Client: Which surface does this nanobody cover? The target is a YdhG-like domain-containing protein from Roseivirga.

Target sequence: MGKMKSYNTVEEYFADQSSEVLNKLQQLRQCILEAAPHAEEKINYGIPCYALIENGKRDQQVMMAGYKNHISFYPFPTAIDAFKEELAPYTTGKGTVQFKIEEKLPLDLIKQIVIFRVKELNSTP

Starting nanobody: QVQLVESGGGLVQAGGSLTLSCVASGRTENIFGTGWFRQAPGKEREFVAAIITPDDDTNYADSVKGRFTISRDDAKNTVYLQMNSLKPEETAVYYCAASGQAGEPGDYDEYDYWGQGTQVTVSS

Predicted starting complex, target first:
């Protein structure tokens, strides 16, 4: 049975990651903040979360997590659907896409996905 | 600190259905994923199904795909396992488990919190 860690800040979460995972998470974080410079960074569901709208809830957030051999980006189900063709090379779930640690991140695609989420949320009445 | 309580087990005839519930309490905002495992007498604990809390991404063991459905009610902090078309070999103690961090859904070592288990008995 593994040991659960409790994180209050993204910095605490990052401090607990291997160097290789941390490097990838910081690249992903940079993509998010470049596309959404005012996003509120916090911990939600025990992982780094970026609220794209002030006080945004899960459906107004993107998130990320580190694993042993990959990182996961959680841009929300609408983004996974919208970029289904571009994401075909990757393992995806309902609201997640995985990027292997040994491979380069598709930084332009990640930024496009975050921009899509921002536009989606800004165009809702 | 998270506590998990299972319910809904019991005796059912082969081909029947049961719904198991797992109610989480405590610091539930830290739950990343919730899973169901089962252990039949004399066998190792095996993965059944899991749901990833952020977007309800689901994973199933091959032996239950199409017959079992895992779901979540966020307002009640409850995860459900709907079990249909039950077989006698699915007689086991069913355990709910939760992880507070990212991990492989089918690896029981990745789960930090466990319920006490609920017995499911499928009679022929």
């Amino acid at each position: 049975m593994g040991k659960m860690k409790s994180y209050n800040t993204v910095e605490e979460y990052f401090a607990d990651q291997s160097s290789e995972v941390l490097n990838k998470l910081q690249q992903l974080r940079q993509c998010i903040l470049e596309a959404a410079p005012h996003a509120e960074e916090k911990i939600n569901y025990g992982i780094p979360c970026y609220a794209l709208i002030e006080n945004g809830k899960r459906d107004q957030q993107v998130m990320m997590a580190g694993y042993k051999n990959h990182i996961s980006f959680y841009p929300f189900p609408t983004a996974i659907d919208a970029f289904k063709e571009e994401l075909a090379p990757y393992t995806t779930g309902k609201g997640t896409v995985q990027f292997k640690i040994e491979e380069k991140l598709p930084l332009d695609l990640i930024k496009q996905i975050v921009i899509f989420r921002v536009k989606e949320l800004n165009s809702t009445p | 600190q998270v506590q998990l309580v299972e319910s809904g087990g019991g005796l059912v005839q082969a081909g029947g259905s049961l719904t198991l519930s797992c109610v989480a309490s405590g610091r539930t905002e830290n739950i990343f994923g919730t899973g169901w495992f089962r252990q039949a007498p004399g066998k190792e604990r095996e993965f059944v199904a899991a749901i990833i809390t952020p977007d309800d991404d689901t994973n199933y063991a091959d032996s239950v795909k199409g017959r079992f459905t895992i779901s979540r009610d966020d307002a009640k902090n409850t995860v459900y396992l709907q079990m249909n078309s039950l077989k006698p070999e699915e007689t086991a103690v069913y355990y709910c488990a939760a992880s507070g961090q990212a991990g492989e859904p089918g690896d029981y070592d990745e789960y930090d919190y466990w319920g006490q288990g609920t017995q499911v008995t499928v009679s022929s």

Consultant: It covers the target's N-terminal stretch around Met4, a patch containing Tyr45, Ile47, Met63 and Tyr67, and loops bearing Arg58 and Lys94. Numbering runs sequentially along each chain, without an antibody scheme. All structures and binding effects here come from computation rather than experiment.

Client: Take the binder with histidine in place of Asp55, tryptophan in place of Gln101 and aspartate in place of Tyr113. How does it fare?

Consultant: It ranks worse, with no reliable binding geometry. Asp55 in CDR2 forms a salt bridge with target Arg58, and Tyr113 in CDR3 rests on target Met4. Either loss could matter, as could the bulky tryptophan.

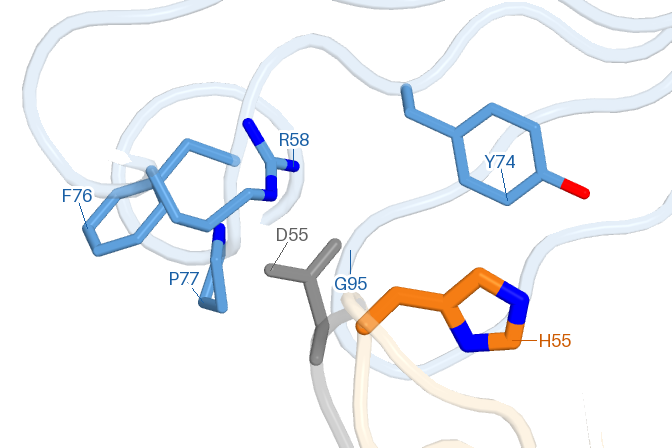
Histidine in place of Asp55, overlaid on the parent pose near target Arg58 and Pro77, with the old side chain gray, the new one orange and target residues blue. Dashes in these pictures mark polar contacts in a single prediction; the text follows the consensus of the predictions, so the two can differ.

Client: What about aspartate in place of Glu29, proline in place of Asn30 and lysine in place of Gly103?

Consultant: This variant ranks worse and cannot be placed with confidence. Of these binder residues, only Asn30 in CDR1 makes substantial contact, with target Met4. Proline might distort that loop, but its effect is not isolated.

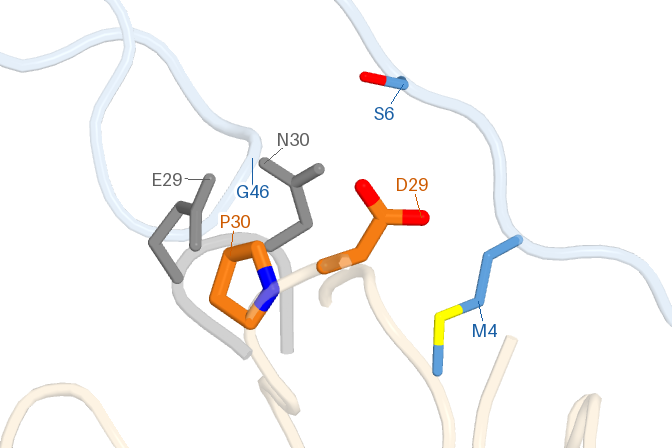
Proline in place of Asn30 and aspartate in place of Glu29, near target Met4, Ser6 and Gly46.

Client: And aspartate in place of Gln101, leucine in place of Glu104 and tryptophan in place of Tyr111?

Consultant: A weaker binder is expected, with an uncertain pose. These CDR3 residues only graze the target in the starting design, so their contacts do not explain the drop.

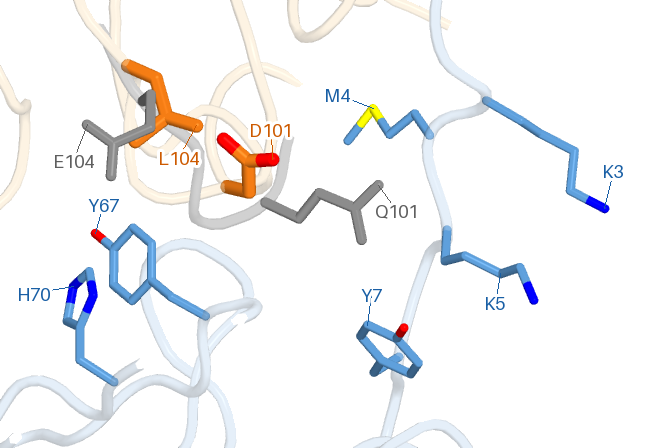
Aspartate in place of Gln101 and leucine in place of Glu104, overlaid on the parent pose near target Lys5, Tyr7 and His70.

Client: What does valine in place of Tyr113 do?

Consultant: It ranks far better and becomes the parent sequence, the basis for further mutations. Valine keeps the contact with target Met4, and the binder's Val2 and Ile31 now join in. The smaller hydrophobic side chain probably lets its neighbours close around the methionine. Binder Asp55 also gains a backbone hydrogen bond to target Lys94.

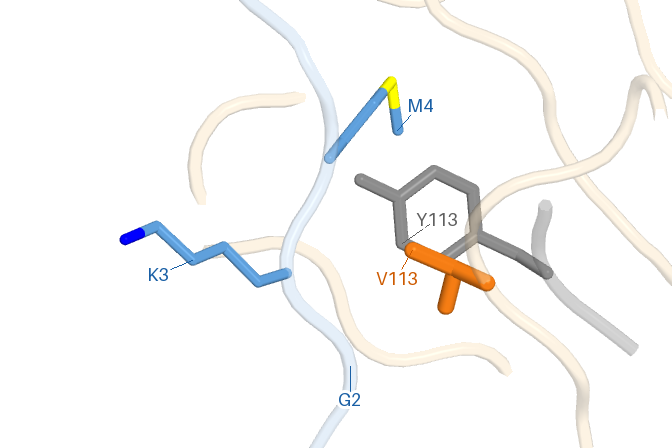
Valine in place of Tyr113, beside target Gly2, Lys3 and Met4.

Client: Next, aspartate in place of Glu29, leucine in place of Thr53 and isoleucine in place of Asp112?

Consultant: The variant ranks better, and all three mutations enter the parent sequence. Binder Asp29 forms backbone hydrogen bonds with target Tyr45 and Gly46, which glutamate only brushed. Leu53 keeps threonine's contact with Tyr45, while Ile112 extends the contact at target Met4 to Gly2 and Lys3. Binder Arg27 gains hydrogen bonds to target Ser6, Tyr7 and Asn8. These gains apparently outweigh losses that include binder Asp55's salt bridge, though no single mutation can take the credit.

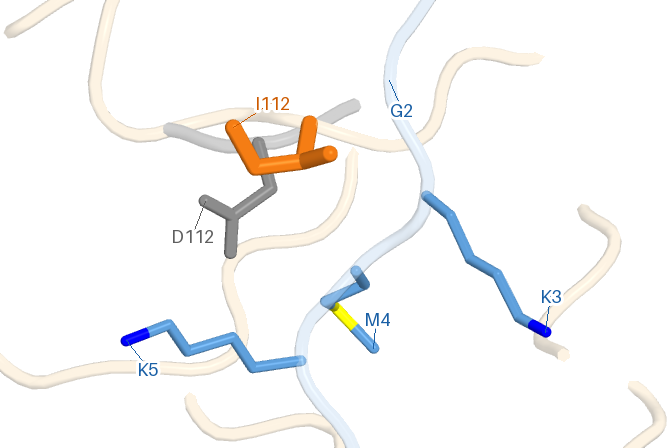
Isoleucine in place of Asp112, along target Gly2, Lys3, Met4 and Lys5.

Client: How about phenylalanine in place of Asp29, serine in place of Asn30 and leucine in place of Gly100?

Consultant: That ranks far worse, and no dependable pose emerges. In the parent, binder Asp29 and Gly100 both lie near target Gly46, while Asn30 hydrogen-bonds to the backbone of target Tyr7. The larger side chains may crowd this region.

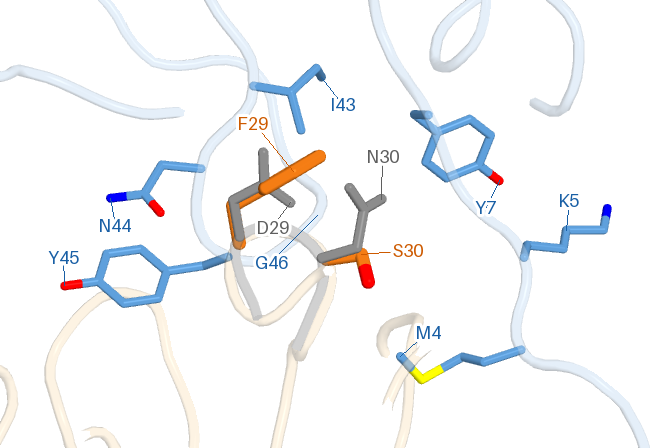
Serine in place of Asn30 and phenylalanine in place of Asp29, overlaid on the parent pose near target Tyr7, Tyr45 and Gly46.

Client: And valine in place of Phe32?

Consultant: Expect a much weaker binder, with no trustworthy pose. The CDR1 ring lies against target Ile47. Valine is hydrophobic too, but probably too short to fill that space.

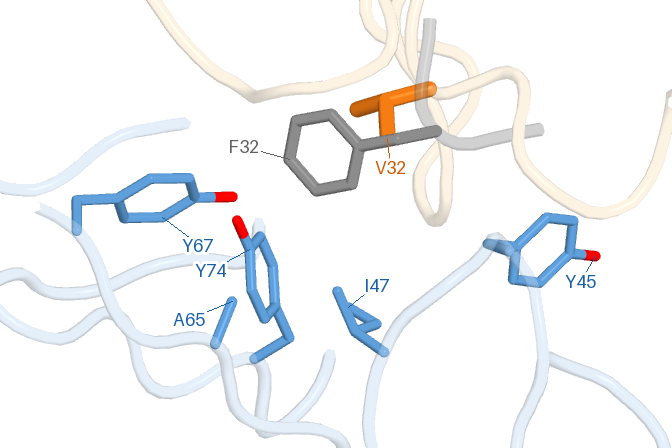
Valine in place of Phe32, near target Ile47, Tyr67 and Tyr74.

Client: What happens with isoleucine in place of Pro54?

Consultant: The ranking is essentially unchanged, so proline stays. At this CDR2 position, isoleucine keeps the contacts with target Tyr45, Met63 and Tyr74 but loses Ile47. Elsewhere, binder Gln101 gains target Tyr13 while Ala102 leaves target Tyr67. Another nonpolar side chain seems acceptable here.

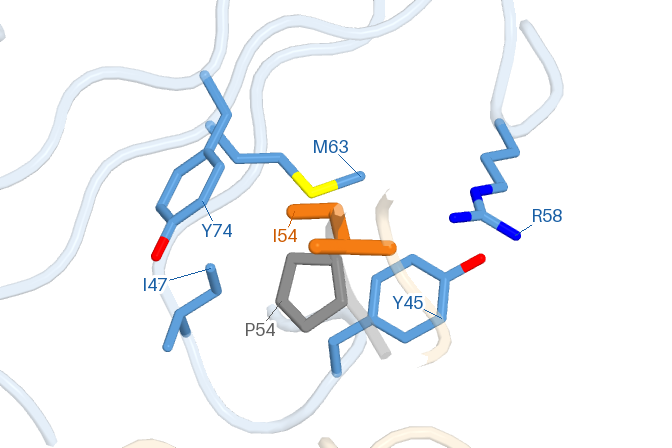
Isoleucine in place of Pro54, among target Tyr45, Ile47, Met63 and Tyr74.

Client: And glutamate in place of Pro54?

Consultant: It ranks far worse, leaving the binding geometry unresolved. Since isoleucine is tolerated, the likely problem is burying a charge in the target's hydrophobic patch, rather than losing proline's rigidity.

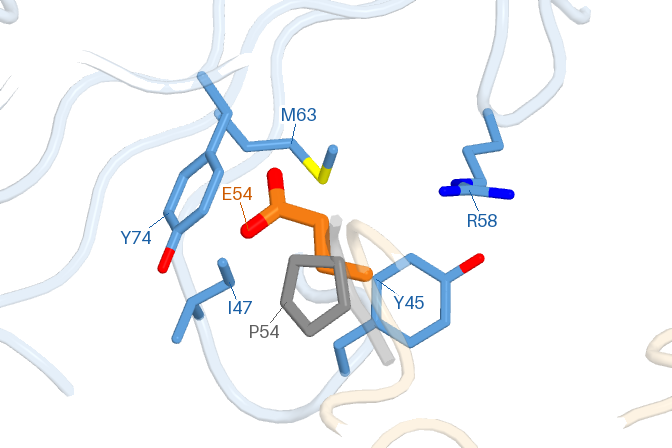
Glutamate in place of Pro54, overlaid on the parent pose among target Tyr45, Met63 and Tyr74.

Client: What about tyrosine in place of Gly100?

Consultant: This is expected to be a much weaker binder. Like glycine, the CDR3 tyrosine only skims target Met4, but the pose shifts. Binder Val2 leaves Met4, and Arg27 loses its bonds to target Ser6 and Tyr7, although Asp55 regains its salt bridge. There seems to be little room for a ring.

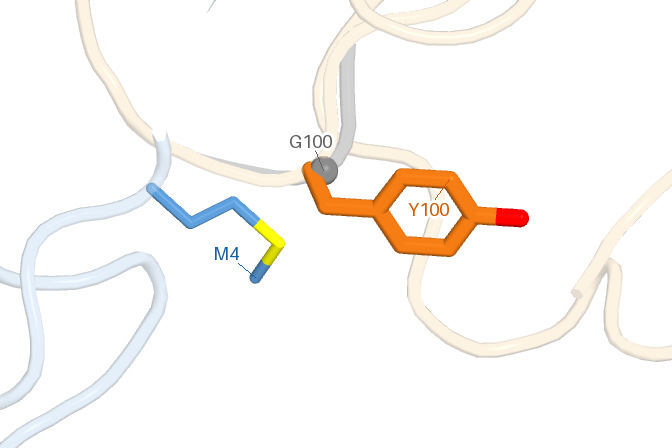
Tyrosine in place of Gly100 near target Met4, with the old binder overlaid on the new pose.

Client: How does serine in place of Asn30 do alone?

Consultant: It ranks about the same and is not kept. Serine gives up asparagine's hydrogen bond to target Tyr7 and its close contact with Ser6 and Gly46, apparently at little cost. That points to binder positions 29 or 100 in the earlier combination containing this serine.

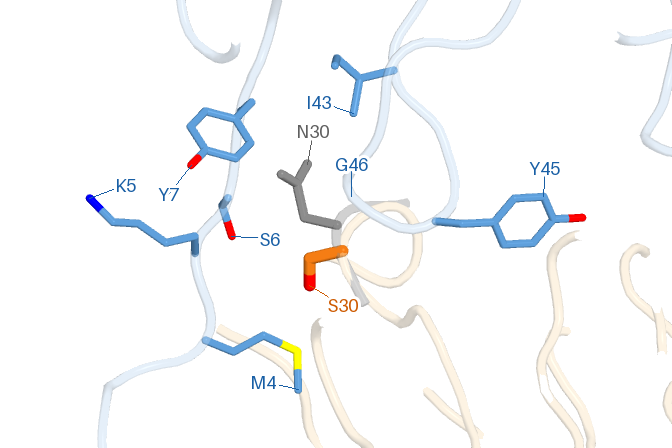
Serine in place of Asn30, near target Ser6, Tyr7 and Gly46.

Client: Now glutamate in place of Ile31, aspartate in place of Leu53 and leucine in place of Ile112?

Consultant: The variant ranks far worse and has no convincing pose. Binder Ile31 and Leu53 sit near target Tyr45, where acids may be unwelcome. Leucine could also fit target Met4 differently from isoleucine, and these effects cannot be separated.

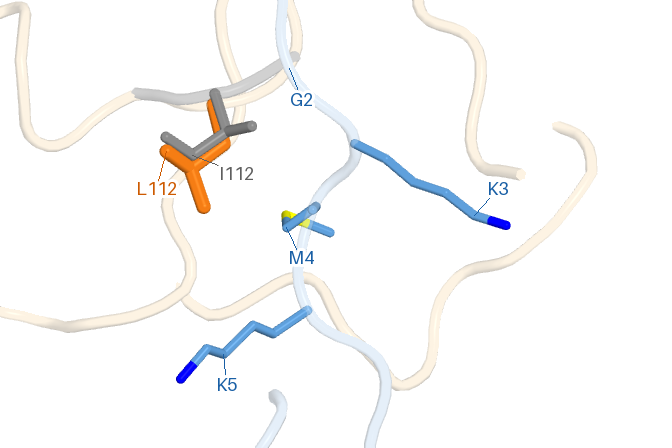
Leucine in place of Ile112, overlaid on the parent pose beside target Gly2, Lys3 and Met4.

Client: And histidine in place of Asp55, by itself?

Consultant: It ranks worse. Histidine keeps target Tyr74 and Gly95 and trades Thr96 for Phe76 and Pro77. However, binder Pro54 loses target Ile47 and its backbone bond to Arg58, and binder Asp74 loses its bond to target Tyr45. The ring may gain its contacts by displacing its neighbours.

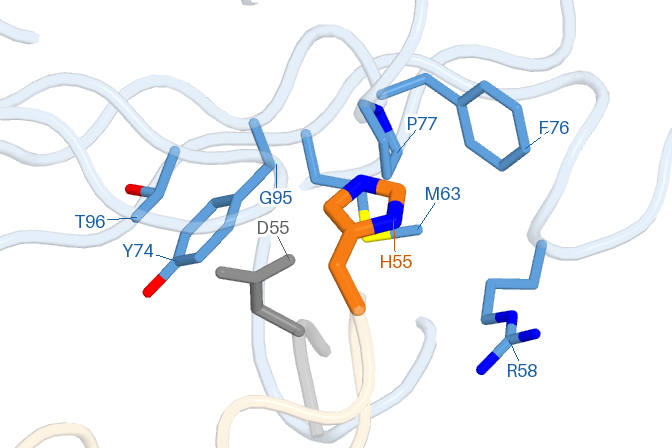
Histidine in place of Asp55, near target Tyr74, Phe76, Pro77 and Gly95.

Client: What does lysine in place of Arg27 do?

Consultant: The ranking barely moves, and arginine stays. In CDR1, lysine keeps the hydrogen bond to target Asn8 but not those to Ser6 and Tyr7. Arginine's fuller network therefore looks dispensable.

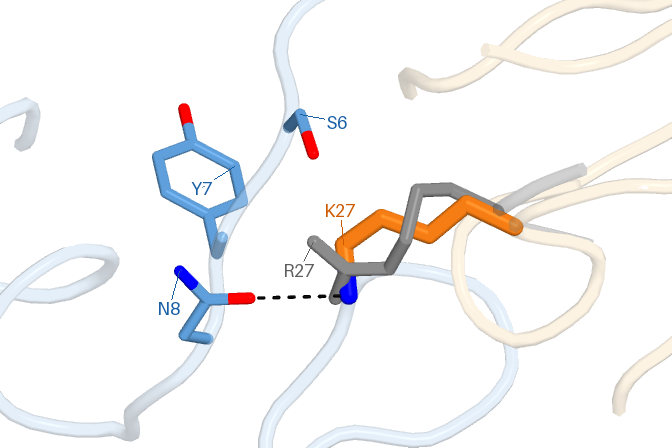
Lysine in place of Arg27, beside target Ser6, Tyr7 and Asn8.

Client: And aspartate in place of Phe32?

Consultant: Far weaker binding is predicted, with no settled pose. A short, charged side chain is a poor partner for target Ile47. Together with the valine result, this suggests that the position needs hydrophobic bulk.

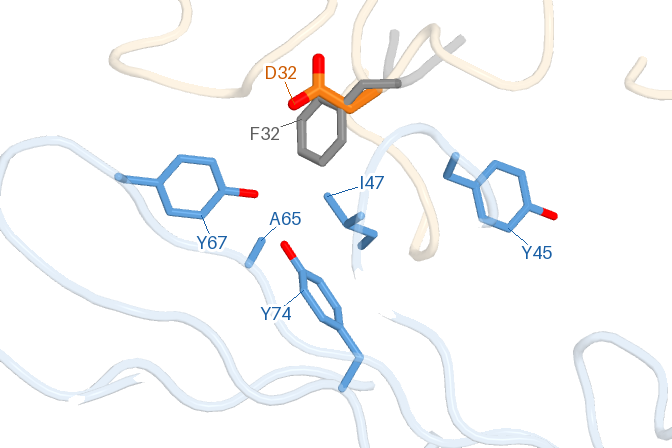
Aspartate in place of Phe32, near target Ile47, Tyr67 and Tyr74.

Client: What about serine in place of Gly103?

Consultant: It ranks better and joins the parent sequence. Glycine grazes target Tyr67, whereas serine makes no lasting contact. Instead, binder Gln101 hydrogen-bonds to target Tyr13 and nestles against it and Ile47, while Ala102 leaves Tyr67 and Val113 leaves Met4. Serine may reshape CDR3, though the Tyr13 contact also appears with isoleucine at binder position 54, without a net gain.

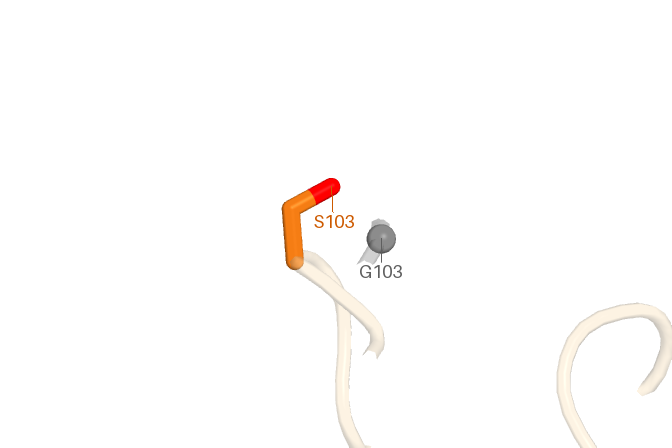
Serine in place of Gly103, with no target residue close enough to be drawn.

Client: How about phenylalanine in place of Asn30, valine in place of Leu53 and asparagine in place of Asp56?

Consultant: That variant ranks far worse. Phenylalanine touches target Ser6 and Tyr7 without asparagine's hydrogen bond. Valine keeps target Tyr45 and adds Arg58, but binder Asp56's salt bridge to Arg58 becomes a neutral hydrogen bond. Binder Pro54 also loses Tyr45. Any of the mutations could be responsible.

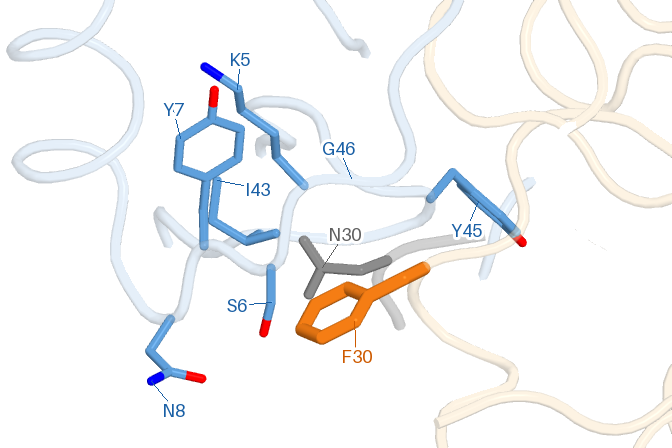
Phenylalanine in place of Asn30, near target Ser6, Tyr7 and Gly46.

Client: And serine in place of Asp29, serine in place of Asn30 and aspartate in place of Ile112?

Consultant: A much weaker binder is expected. Binder position 29 loses its backbone bonds to target Tyr45 and Gly46, position 112 keeps only target Met4, and Pro54 loses target Ile47 and Tyr74. Since serine at position 30 is neutral in an earlier parent, the other mutations are likelier causes.

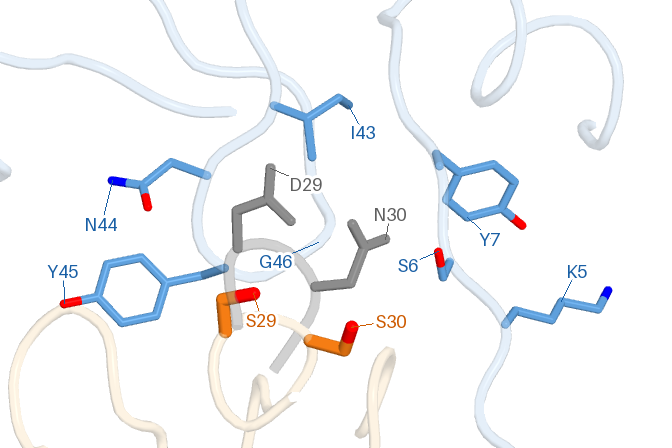
Serine in place of Asn30 and of Asp29, near target Ser6, Tyr45 and Gly46.

Client: Which design comes out best overall?

Consultant: The one carrying Asp29, Leu53, Ser103, Ile112 and Val113. It ranks far better than the start, and its predicted interface is confident.

Final sequence: QVQLVESGGGLVQAGGSLTLSCVASGRTDNIFGTGWFRQAPGKEREFVAAIILPDDDTNYADSVKGRFTISRDDAKNTVYLQMNSLKPEETAVYYCAASGQASEPGDYDEYIVWGQGTQVTVSS

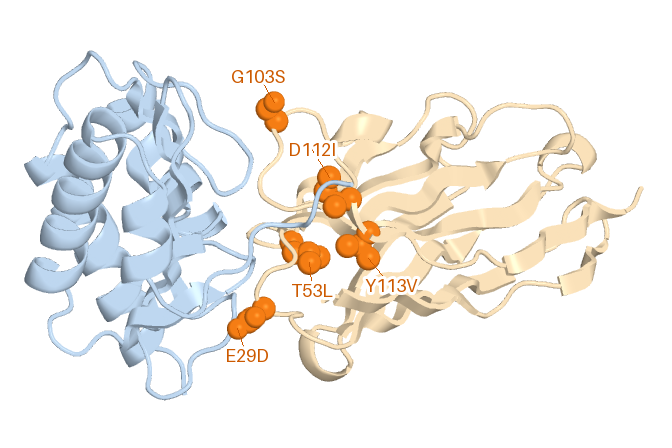
The final complex, with the target pale blue, the binder pale orange and side chains that differ from the start as orange spheres.

Client: So what does this target want from a binder?

Consultant: The predictions favor hydrophobic contact in two places. Around target Met4, they favor compact valine at binder position 113, with Val2 and Ile112 touching the methionine. On the patch of target Tyr45, Ile47, Met63 and Tyr74, they favor a large ring at binder position 32 and proline or isoleucine at 54.

The best design also has Leu53 on target Tyr45, Asp29 bonding through its backbone to Tyr45 and Gly46, Asp56 paired with target Arg58, and Gln101 reaching target Tyr13, though their individual contributions are not isolated. Serine is favored over glycine at binder position 103, apparently indirectly, while 27 tolerates lysine and 30 serine.

The predictions argue against acids at binder positions 32 and 54, shrinking Phe32, histidine at 55 and a bulky side chain at 100.